# Sequence changes in an antibody Fv against an aminotransferase class I/II-fold enzyme

The target was an aminotransferase class I/II-fold pyridoxal phosphate-dependent enzyme from Pseudomonadota, possibly one domain of it.

Target sequence: MIATRTTLSQQLTALGFEVLPSAANFIFVRHPAHDAASLAAELRAHSIIVRHFRQPRIEQYLRISIGSDAECAALVQVLTERVGA

Starting antibody Fv, numbered sequentially along each chain: VH: EVQLQESGPSLVKPSQTLSLTCSVTGDSITRGAWSWIRKFPGNKLEYMGYIFVNGITTYHPSLKSRISITRDTSKNQYYLQLNSVTTEDTATYYCARRLRGYWGQGTSVTVSS VL: DIVLTQSPATLSVTPGDSVSLSCRASQSVLDLLHWYQQKSHESPRLLIKYASTRVSGIPSRFSGSGSGTDFTLSINSVETEDFGMYFCQQLYGSAITFGGGTKLEIK

Co-folded model of the target and the binder:
């Protein structure tokens, strides 16, 4: 449970994401090389919904709710294929 | 190296169910997204849908009422089931790994009386 | 559904010519637009992903550009093995769709 949030944050950091500190059931992330709207659209194409805010100062962040280990693995797989390409 | 191979009938009668198998070697179907795509006479392509790492499927809305994509991870196979076919379902059917350049050779299916 | 309109439907060229193939989306697809080549009796082959990223192993004479609604596949100095069908595909909408294709043929 707590390991899921820590593991997800570590995996996203390894992909080059900036992961903001969080004690909640979600994390905020951004990637300096990939547009947040495009990443959110890619995830939605795999039925993975994240929150993307349109406000100018935070428009490059995504809010990711911490789900099951399987849901987190699927999210990481999509992002690995996108940014590792 | 990743290889995909389609198998199944080449002729199906109208109103029946088309069932195809994709056999995968060289990678686990529990990784990534595994698709079914078809090419109609006249060179039109349709993305039918895919199955993803957690078993979640995504289908083209026009097919949603009659398509099913499933898998058997122990056999490293995934399947297409298309119900209530008509002559308009005549096409070459491909299995493919999404956005990785791995495609099967394709299997030609004719729907005819 | 997001409609992808490819033009021209057929493009006749001589080897050595440079060409541009157009794909226009009915609404923005951001950069979630991909290009495939299909030669006769072969499976489709992914050329360009995310509008402009060439897939490993694809010759440098292929390039992609555009974002939003207007996209271009360019082939600099067409070779004889390049003749065939070219399709764009979008992954933005709820239905993944392909364009109708452009046939590249020898003049």
């Amino acid at each position: 449970m707590i390991a899921t949030r820590t593991t997800l944050s570590q995996q996203l950091t390894a992909l080059g994401f900036e992961v903001l500190p969080s004690a909640a059931n979600f994390i905020f992330v951004r990637h300096p090389a990939h547009d947040a709207a495009s990443l959110a659209a890619e995830l939605r194409a795999h039925s993975i919904i994240v929150r993307h805010f349109r406000q100018p100062r935070i428009e490059q962040y995504l809010r990711i709710s911490i789900g099951s280990d399987a849901e987190c693995a699927a999210l990481v797989q999509v992002l690995t294929e996108r940014v590792g390409a | 190296e990743v290889q995909l191979q389609e198998s199944g009938p080449s002729l199906v009668k109208p109103s029946q169910t088309l069932s195809l198998t994709c056999s995968v070697t060289g990678d686990s179907i529990t990784r990534g997204a595994w698709s079914w795509i078809r090419k109609f006479p006249g060179n039109k392509l349709e993305y039918m849908g895919y199955i993803f790492v957690n078993g979640i499927t995504t289908y083209h809305p026009s097919l949603k009422s009659r398509i099913s994509i499933t898998r058997d991870t122990s056999k490293n196979q995934y399947y297409l089931q298309l119900n209530s076919v008509t002559t308009e379902d005549t096409a070459t059917y491909y299995c493919a790994r999404r956005l990785r350049g791995y495609w099967g050779q394709g299997t030609s299916v004719t729907v005819s009386s | 559904d997001i409609v992808l309109t490819q033009s021209p439907a057929t493009l006749s060229v001589t080897p050595g010519d440079s060409v541009s193939l157009s794909c226009r989306a009915s609404q923005s697809v951001l950069d979630l637009l991909h290009w495939y080549q299909q030669k006769s009796h072969e499976s489709p082959r992914l050329l360009i992903k995310y509008a402009s990223t060439r897939v490993s192993g694809i010759p440098s004479r292929f390039s992609g550009s555009g974002s939003g609604t207007d996209f271009t596949l360019s082939i600099n100095s067409v070779e004889t093995e390049d003749f065939g069908m070219y399709f764009c595909q979008q992954l933005y909408g709820s239905a993944i769709t392909f364009g109708g294709g452009t046939k590249l043929e020898i003049k």

All structures and binding outcomes below are computed predictions, taken from a model's own scoring of the interface, and none was measured.

## Heavy-chain F to L at position 52 and L to F at position 99

The first variant changed two heavy-chain residues of the starting design, which served as the reference. F52, in CDR-H2, packed against target residues H46, A74, Q77 and V78. L99, in CDR-H3, had no stable contact with the target. Once F52L and L99F were introduced, the interaction between this binder and the target was predicted to weaken greatly. The model found no dependable placement for the variant, so no new contacts could be read. Leucine lacks the aromatic ring of phenylalanine, which may have cost packing at position 52, but the share of L99F is unknown. The reference was kept.

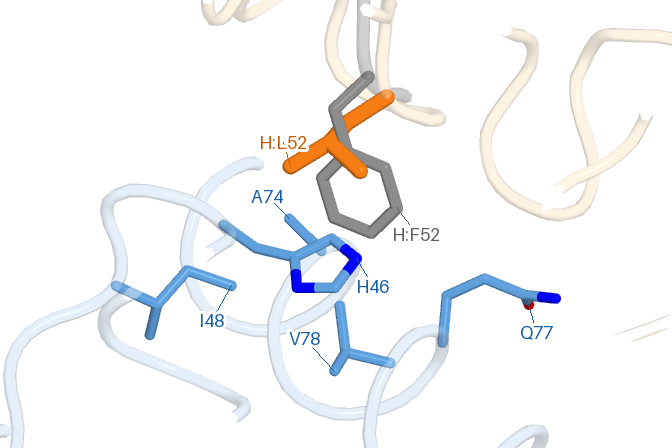
Close-up of heavy-chain F to L at position 52, with the old side chain in gray, the new one in orange and target residues H46, I48, A74, Q77 and V78 in blue. These views use one predicted model apiece and draw its polar contacts as dashes; a bond that most other predictions lack is treated as absent in the text.

## Heavy-chain N to A at position 54, light-chain S to Q at position 94 and I to R at position 96

Heavy-chain N54, in CDR-H2, only brushed target A74. Light-chain S94 and I96, both in CDR-L3, made no lasting contact. Binding by the variant carrying all three changes was predicted to surpass that of the reference. Light-chain Q94 now hydrogen-bonded to target S47, and the side chain of R96 hydrogen-bonded to the backbone of A45. Heavy-chain A54 touched nothing steadily, while heavy-chain Y50 exchanged its hydrogen bond to the A45 backbone for one to H46, and V53 lost its packing on A74. The longer, polar light-chain side chains probably reached partners that serine and isoleucine had not, though the three changes were not separated. This variant became the reference.

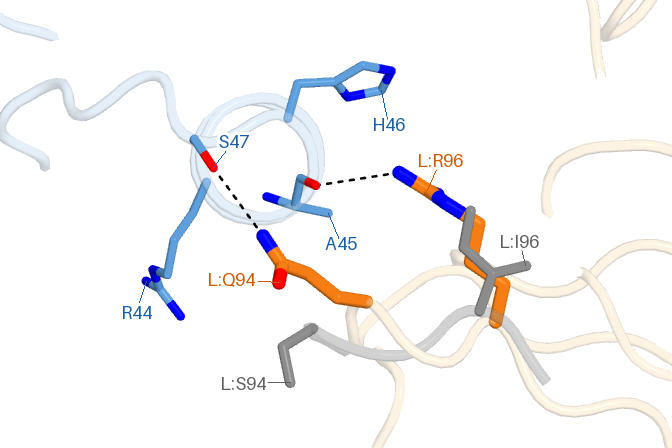
Close-up of light-chain S to Q at position 94 and I to R at position 96, with the old binder laid onto the new pose, near target residues R44, A45, H46 and S47.

## Heavy-chain R to A at position 98, light-chain D to T at position 31 and L to Q at position 32

In the reference, heavy-chain R98 of CDR-H3 formed salt bridges with target E42 and E81 and a hydrogen bond to H46. In CDR-L1, light-chain D31 hydrogen-bonded to S38 and paired with R82, and L32 packed against A41 and E42. The combined change was predicted to hurt binding by a wide margin. Heavy-chain A98 had no stable partner, and light-chain T31 merely grazed S38. Light-chain Q32 kept its packing on A41 and added hydrogen bonds to S38 and E42, which did not offset the loss. The likely reason is charge: alanine and threonine cannot form the salt bridges made by R98 and D31. The reference stood.

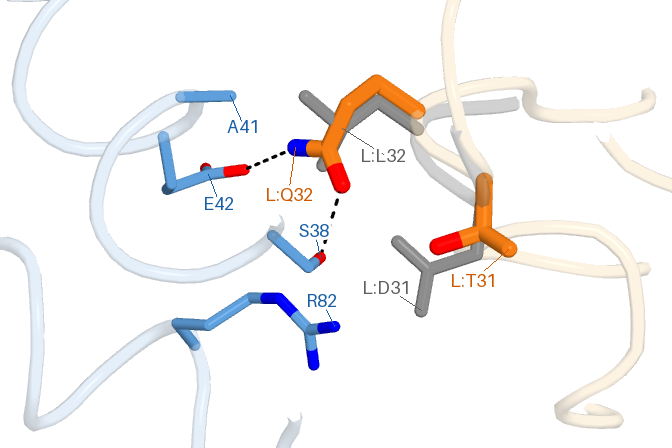
Close-up of light-chain L to Q at position 32 and D to T at position 31, near target residues S38, A41, E42 and R82.

## Heavy-chain Y to R at position 50, light-chain Y to P at position 50 and L to R at position 91

Heavy-chain Y50, in CDR-H2, hydrogen-bonded to target H46 and packed against it. Light-chain Y50, in CDR-L2, hydrogen-bonded to E42 and lay against E42 and R82, while L91 of CDR-L3 just reached A45. Together, these three changes probably impaired binding, and the predicted loss was large. The modelled complex was too uncertain to show what the new residues did. Proline has neither the ring nor the hydroxyl of tyrosine, so it could not have replaced light-chain Y50 at E42; the other two changes may also have contributed. The reference was unchanged.

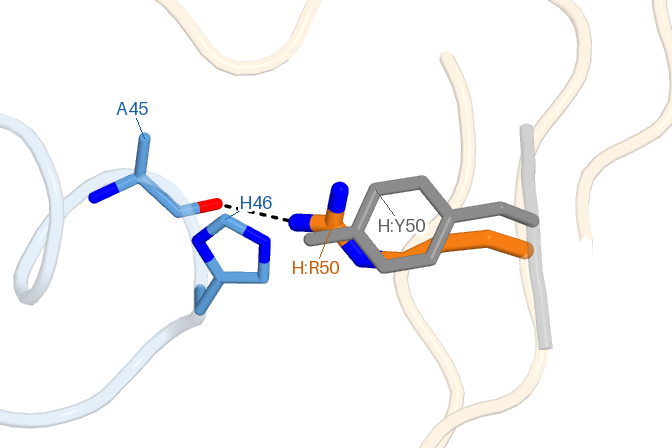
Close-up of heavy-chain Y to R at position 50, near target residues A45 and H46.

## Heavy-chain Y to F at position 50, light-chain L to Y at position 32 and R to I at position 96

The same heavy-chain Y50, with its contacts to H46, was changed alongside light-chain L32, which packed against A41 and E42, and light-chain R96, which hydrogen-bonded to the A45 backbone. The variant was predicted to bind much less strongly than the reference. Again no trustworthy pose emerged. Isoleucine cannot make the side-chain hydrogen bond of R96, but the starting design also had isoleucine there and was still placed, so that loss alone is unlikely to explain the result. The variant was not carried forward.

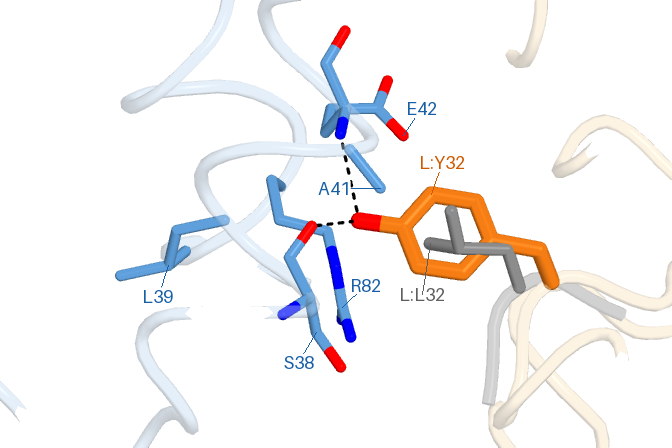
Close-up of light-chain L to Y at position 32, near target residues S38, L39, A41, E42 and R82.

## Heavy-chain Y to K at position 50 and light-chain K to V at position 49

Besides heavy-chain Y50 at H46, this variant altered light-chain K49, a framework residue whose side chain hydrogen-bonded to the backbone of target A85. Carrying both changes, the binder was expected to attach less firmly. Heavy-chain K50 preserved the hydrogen bond and packing at H46, whereas light-chain V49 only skimmed A85. New packing appeared from heavy-chain V53 to A73, heavy-chain T58 to H46 and light-chain Y50 to A85. Valine's nonpolar side chain cannot hydrogen-bond, which may account for the predicted drop. The reference remained in place.

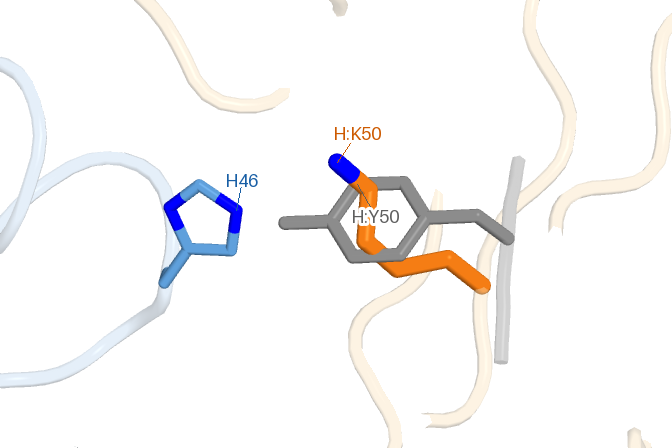
Close-up of heavy-chain Y to K at position 50, near target residue H46.

## Heavy-chain R to Y at position 100 and light-chain R to D at position 96

Heavy-chain R100, in CDR-H3, lightly touched target A85, and light-chain R96 held its hydrogen bond to the A45 backbone. Once this pair of changes was introduced, the interaction between binder and target was predicted to weaken. Heavy-chain Y100 packed against E81, but light-chain D96 had no lasting contact. The salt bridge from heavy-chain R98 to E42 and the hydrogen bond from light-chain Q94 to S47 also disappeared, and heavy-chain Y50 turned from H46 back to the A45 backbone. Aspartate is shorter than arginine and opposite in charge, so it was probably a poor substitute at position 96. The reference was retained.

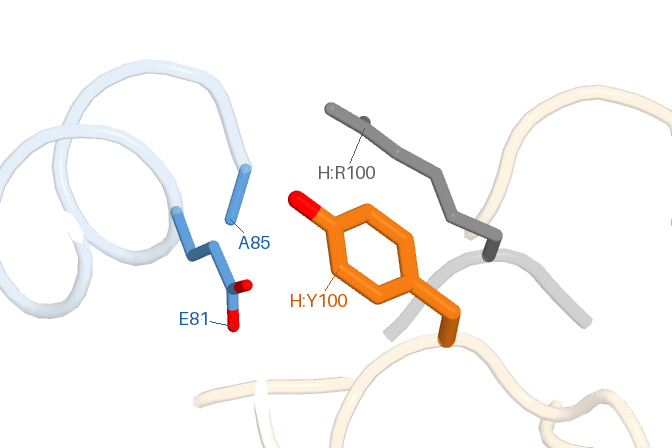
Close-up of heavy-chain R to Y at position 100, near target residues E81 and A85.

## Heavy-chain Y to E at position 50 and R to N at position 98, light-chain L to Y at position 32

This variant replaced three contacting residues: heavy-chain Y50 at H46, heavy-chain R98 at E42, E81 and H46, and light-chain L32 at A41 and E42. Its predicted binding trailed that of the reference by a wide margin. The new contacts could not be assigned with any confidence. Asparagine carries no charge and could not restore the salt bridges of R98, a plausible cause that the other two changes leave unproven. The reference did not change.

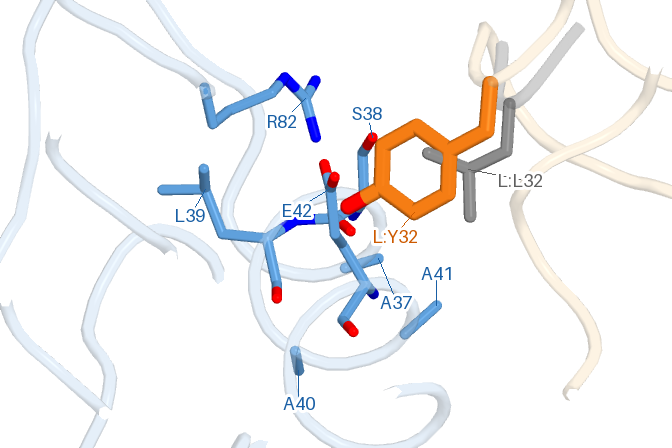
Close-up of light-chain L to Y at position 32, with the variant laid onto the earlier design's pose, near target residues A37, S38, L39, A40, A41, E42 and R82.

## Heavy-chain V to L at position 53 and I to L at position 56

Both residues lie in CDR-H2. V53 packed against target Q77, and I56 came only into slight contact with A74. The paired change was predicted to help binding. L53 still packed against Q77, and L56 touched A74 and V78, both weakly. Leucine is larger than valine and may have added some nonpolar surface, but the contacts scarcely explain the predicted gain. This variant became the new reference.

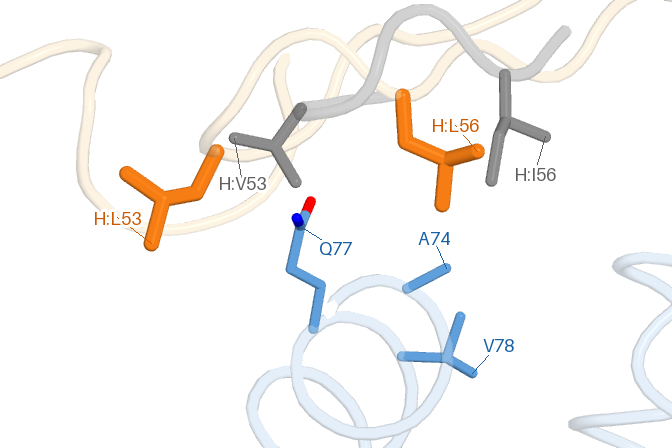
Close-up of heavy-chain V to L at position 53 and I to L at position 56, near target residues A74, Q77 and V78.

## Heavy-chain A to I at position 33 and R to M at position 100

Heavy-chain A33, in CDR-H1, packed against target E81, and R100 still only touched A85. These two changes probably impaired binding, according to the model. I33 spread over Q77, V78 and E81 and gained a backbone hydrogen bond to E81, while M100 had no stable contact. Heavy-chain F52 and L53 lost their packing on Q77, and R97 lost a salt bridge with E81. The bulkier isoleucine may have crowded its neighbors away from Q77. The previous reference was kept.

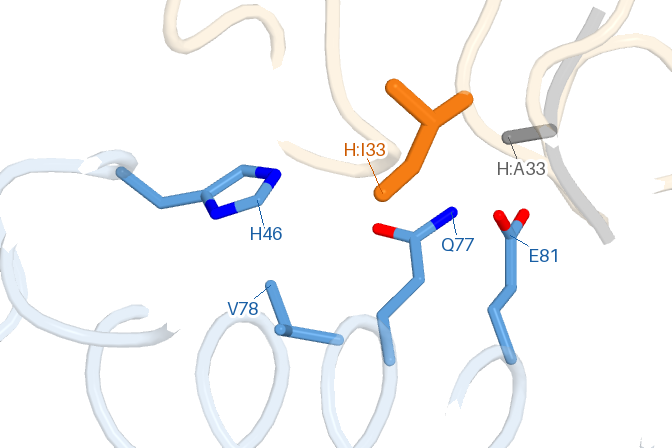
Close-up of heavy-chain A to I at position 33, near target residues H46, Q77, V78 and E81.

## Heavy-chain R to G at position 98 and L to K at position 99, light-chain Y to H at position 50

In this reference, heavy-chain R98 formed a salt bridge with E42, heavy-chain L99 packed against E81, and light-chain Y50 engaged E42 and R82. The variant was predicted to bind far less strongly than the reference. It had no reliable pose. Glycine has no side chain with which to replace the charge of R98, though the effect cannot be divided among the three changes. The reference stayed the same.

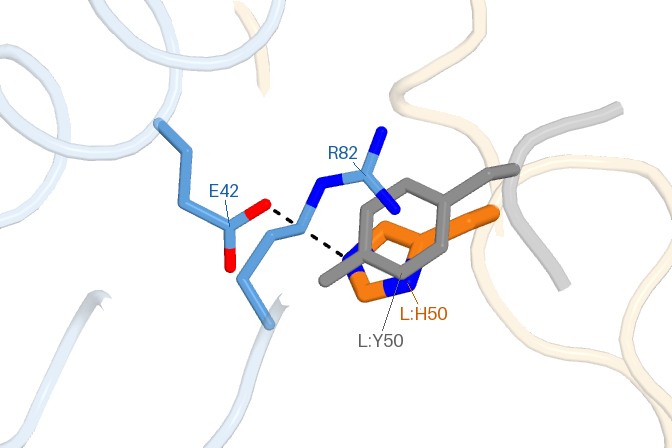
Close-up of light-chain Y to H at position 50, near target residues E42 and R82.

## Heavy-chain Y to E at position 50 and light-chain Y to W at position 50

Heavy-chain Y50 contacted H46, and light-chain Y50 hydrogen-bonded to E42 and packed against E42 and R82. Carrying both changes, the binder was predicted to attach less firmly. Heavy-chain E50 retained the hydrogen bond and packing at H46. Light-chain W50 kept only R82, and light-chain L32 also lost its packing on E42. Tryptophan lacks tyrosine's hydroxyl, which may explain the missing hydrogen bond to E42. This variant was set aside.

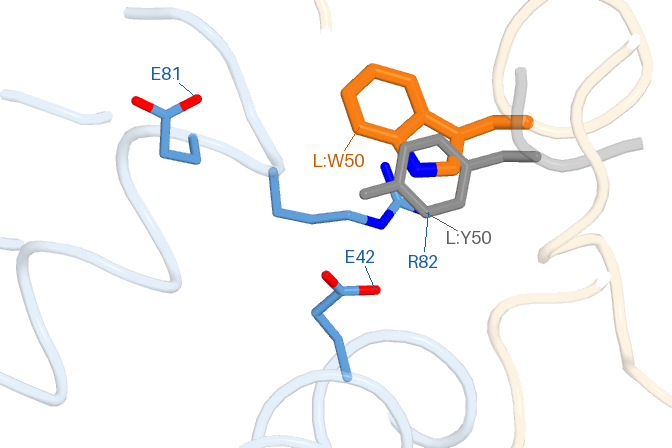
Close-up of light-chain Y to W at position 50, near target residues E42, E81 and R82.

## Heavy-chain R to N at position 31 and Y to T at position 50

Heavy-chain R31, in CDR-H1, had no stable contact, whereas Y50 still hydrogen-bonded to H46 and packed against it. Once R31N and Y50T were introduced, the interaction between this binder and the target was predicted to strengthen. Neither N31 nor T50 contacted the target steadily. Instead, heavy-chain F52 gained packing on E81, L53 gained packing on T80, and A54 formed a backbone hydrogen bond to Q77. Two salt bridges were lost, from heavy-chain R97 to E81 and from light-chain D31 to R82. The smaller threonine may have let the rest of CDR-H2 settle closer, although R31N was not tested apart. This variant became the reference.

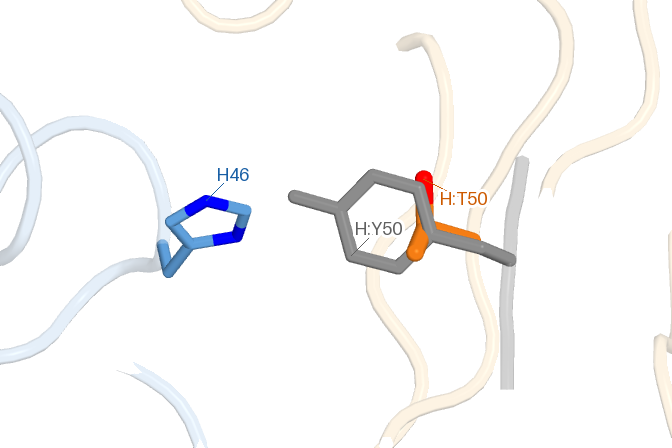
Close-up of heavy-chain Y to T at position 50, near target residue H46.

## Heavy-chain L to Y at position 56 and light-chain K to T at position 49

Heavy-chain L56 packed against A74 and formed a backbone hydrogen bond to Q77, while the side chain of light-chain K49 hydrogen-bonded to the A85 backbone. Predicted binding by this variant trailed that of the reference. Heavy-chain Y56 hydrogen-bonded to the backbone of H46 and S47 and packed against I48 and A74, but light-chain T49 had no lasting contact. Heavy-chain A33 and F52 lost their packing on E81, and L53 lost its packing on Q77. Threonine is much shorter than lysine and probably could not reach A85. The reference was again retained.

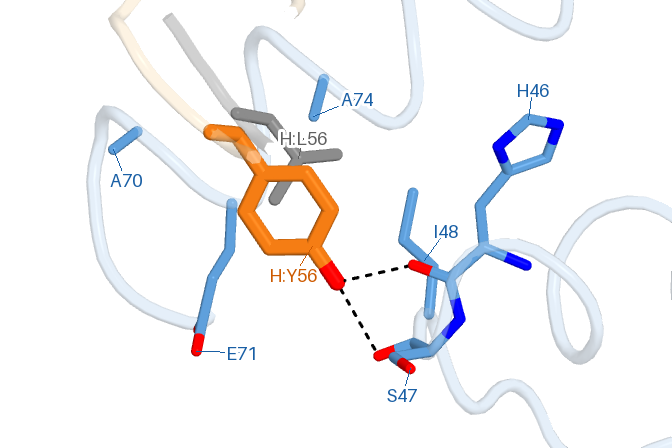
Close-up of heavy-chain L to Y at position 56, with the old binder laid onto the new pose, near target residues H46, S47, I48, A70, E71 and A74.

## Light-chain L to Y at position 32 and L to F at position 91

Light-chain L32 packed against A41 and E42, and L91 barely met A45. The combined change was predicted to hurt binding severely. No pose was dependable enough to interpret. Tyrosine is larger than leucine and may not fit beside A41, but L91F could share the blame. The reference was not replaced.

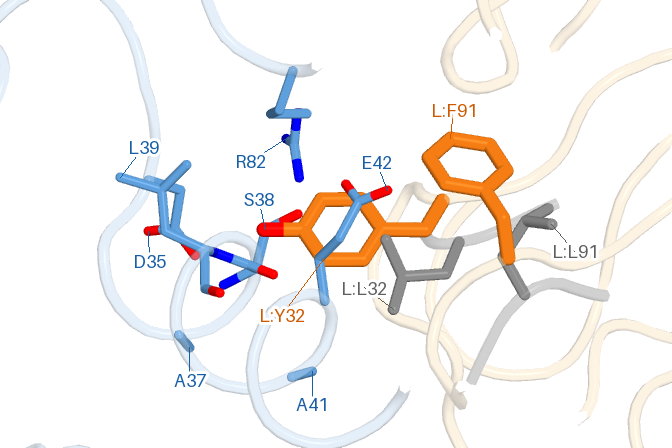
Close-up of light-chain L to Y at position 32 and L to F at position 91, with the variant laid onto the earlier design's pose, near target residues D35, A37, S38, L39, A41, E42 and R82.

## Final design

The best design was therefore the variant that introduced heavy-chain R31N and Y50T, on top of heavy-chain V53L, N54A and I56L and light-chain S94Q and I96R. It was predicted to bind far better than the starting design, with moderate confidence in its modelled interface.

Final design: VH: EVQLQESGPSLVKPSQTLSLTCSVTGDSITNGAWSWIRKFPGNKLEYMGTIFLAGLTTYHPSLKSRISITRDTSKNQYYLQLNSVTTEDTATYYCARRLRGYWGQGTSVTVSS VL: DIVLTQSPATLSVTPGDSVSLSCRASQSVLDLLHWYQQKSHESPRLLIKYASTRVSGIPSRFSGSGSGTDFTLSINSVETEDFGMYFCQQLYGQARTFGGGTKLEIK

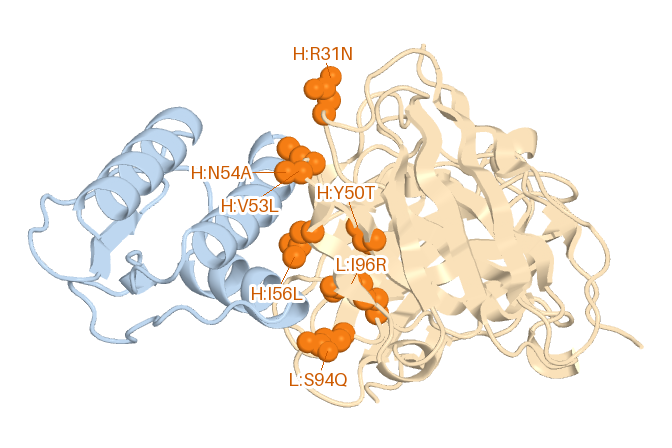
The whole final complex, with the target in pale blue, the binder in pale orange and the side chains that differ from the start as orange spheres.

## What this target wants from a binder

The predictions favored a positive charge facing target E42 and E81. Heavy-chain R98 filled that role, and alanine, asparagine and glycine there all occurred in variants predicted to bind much less strongly, though always with other changes.

Along the target surface formed by H46, A74, Q77, V78 and E81, CDR-H2 was favored with an aromatic F52 and leucines at 53 and 56, beside a small A33 in CDR-H1. At heavy-chain position 50, threonine appeared in a variant with a predicted gain, while arginine, phenylalanine, lysine and glutamate appeared only in variants with predicted losses. Keeping contact with H46 there was evidently not enough.

On the light chain, the predictions favored D31 near S38, a nonpolar L32 against A41, and Y50 at E42 and R82. Tyrosine at position 32 is best avoided, since all three variants with it were predicted to fall far behind, as was the one with glutamine. K49 should be kept for its hydrogen bond to the A85 backbone, which both valine and threonine lost. Q94 and R96 suit the polar stretch from A45 to S47, where changing R96 to isoleucine or aspartate accompanied a predicted loss of binding.

Most of these lessons rest on combined changes, so single changes at these positions would be the clearest next test.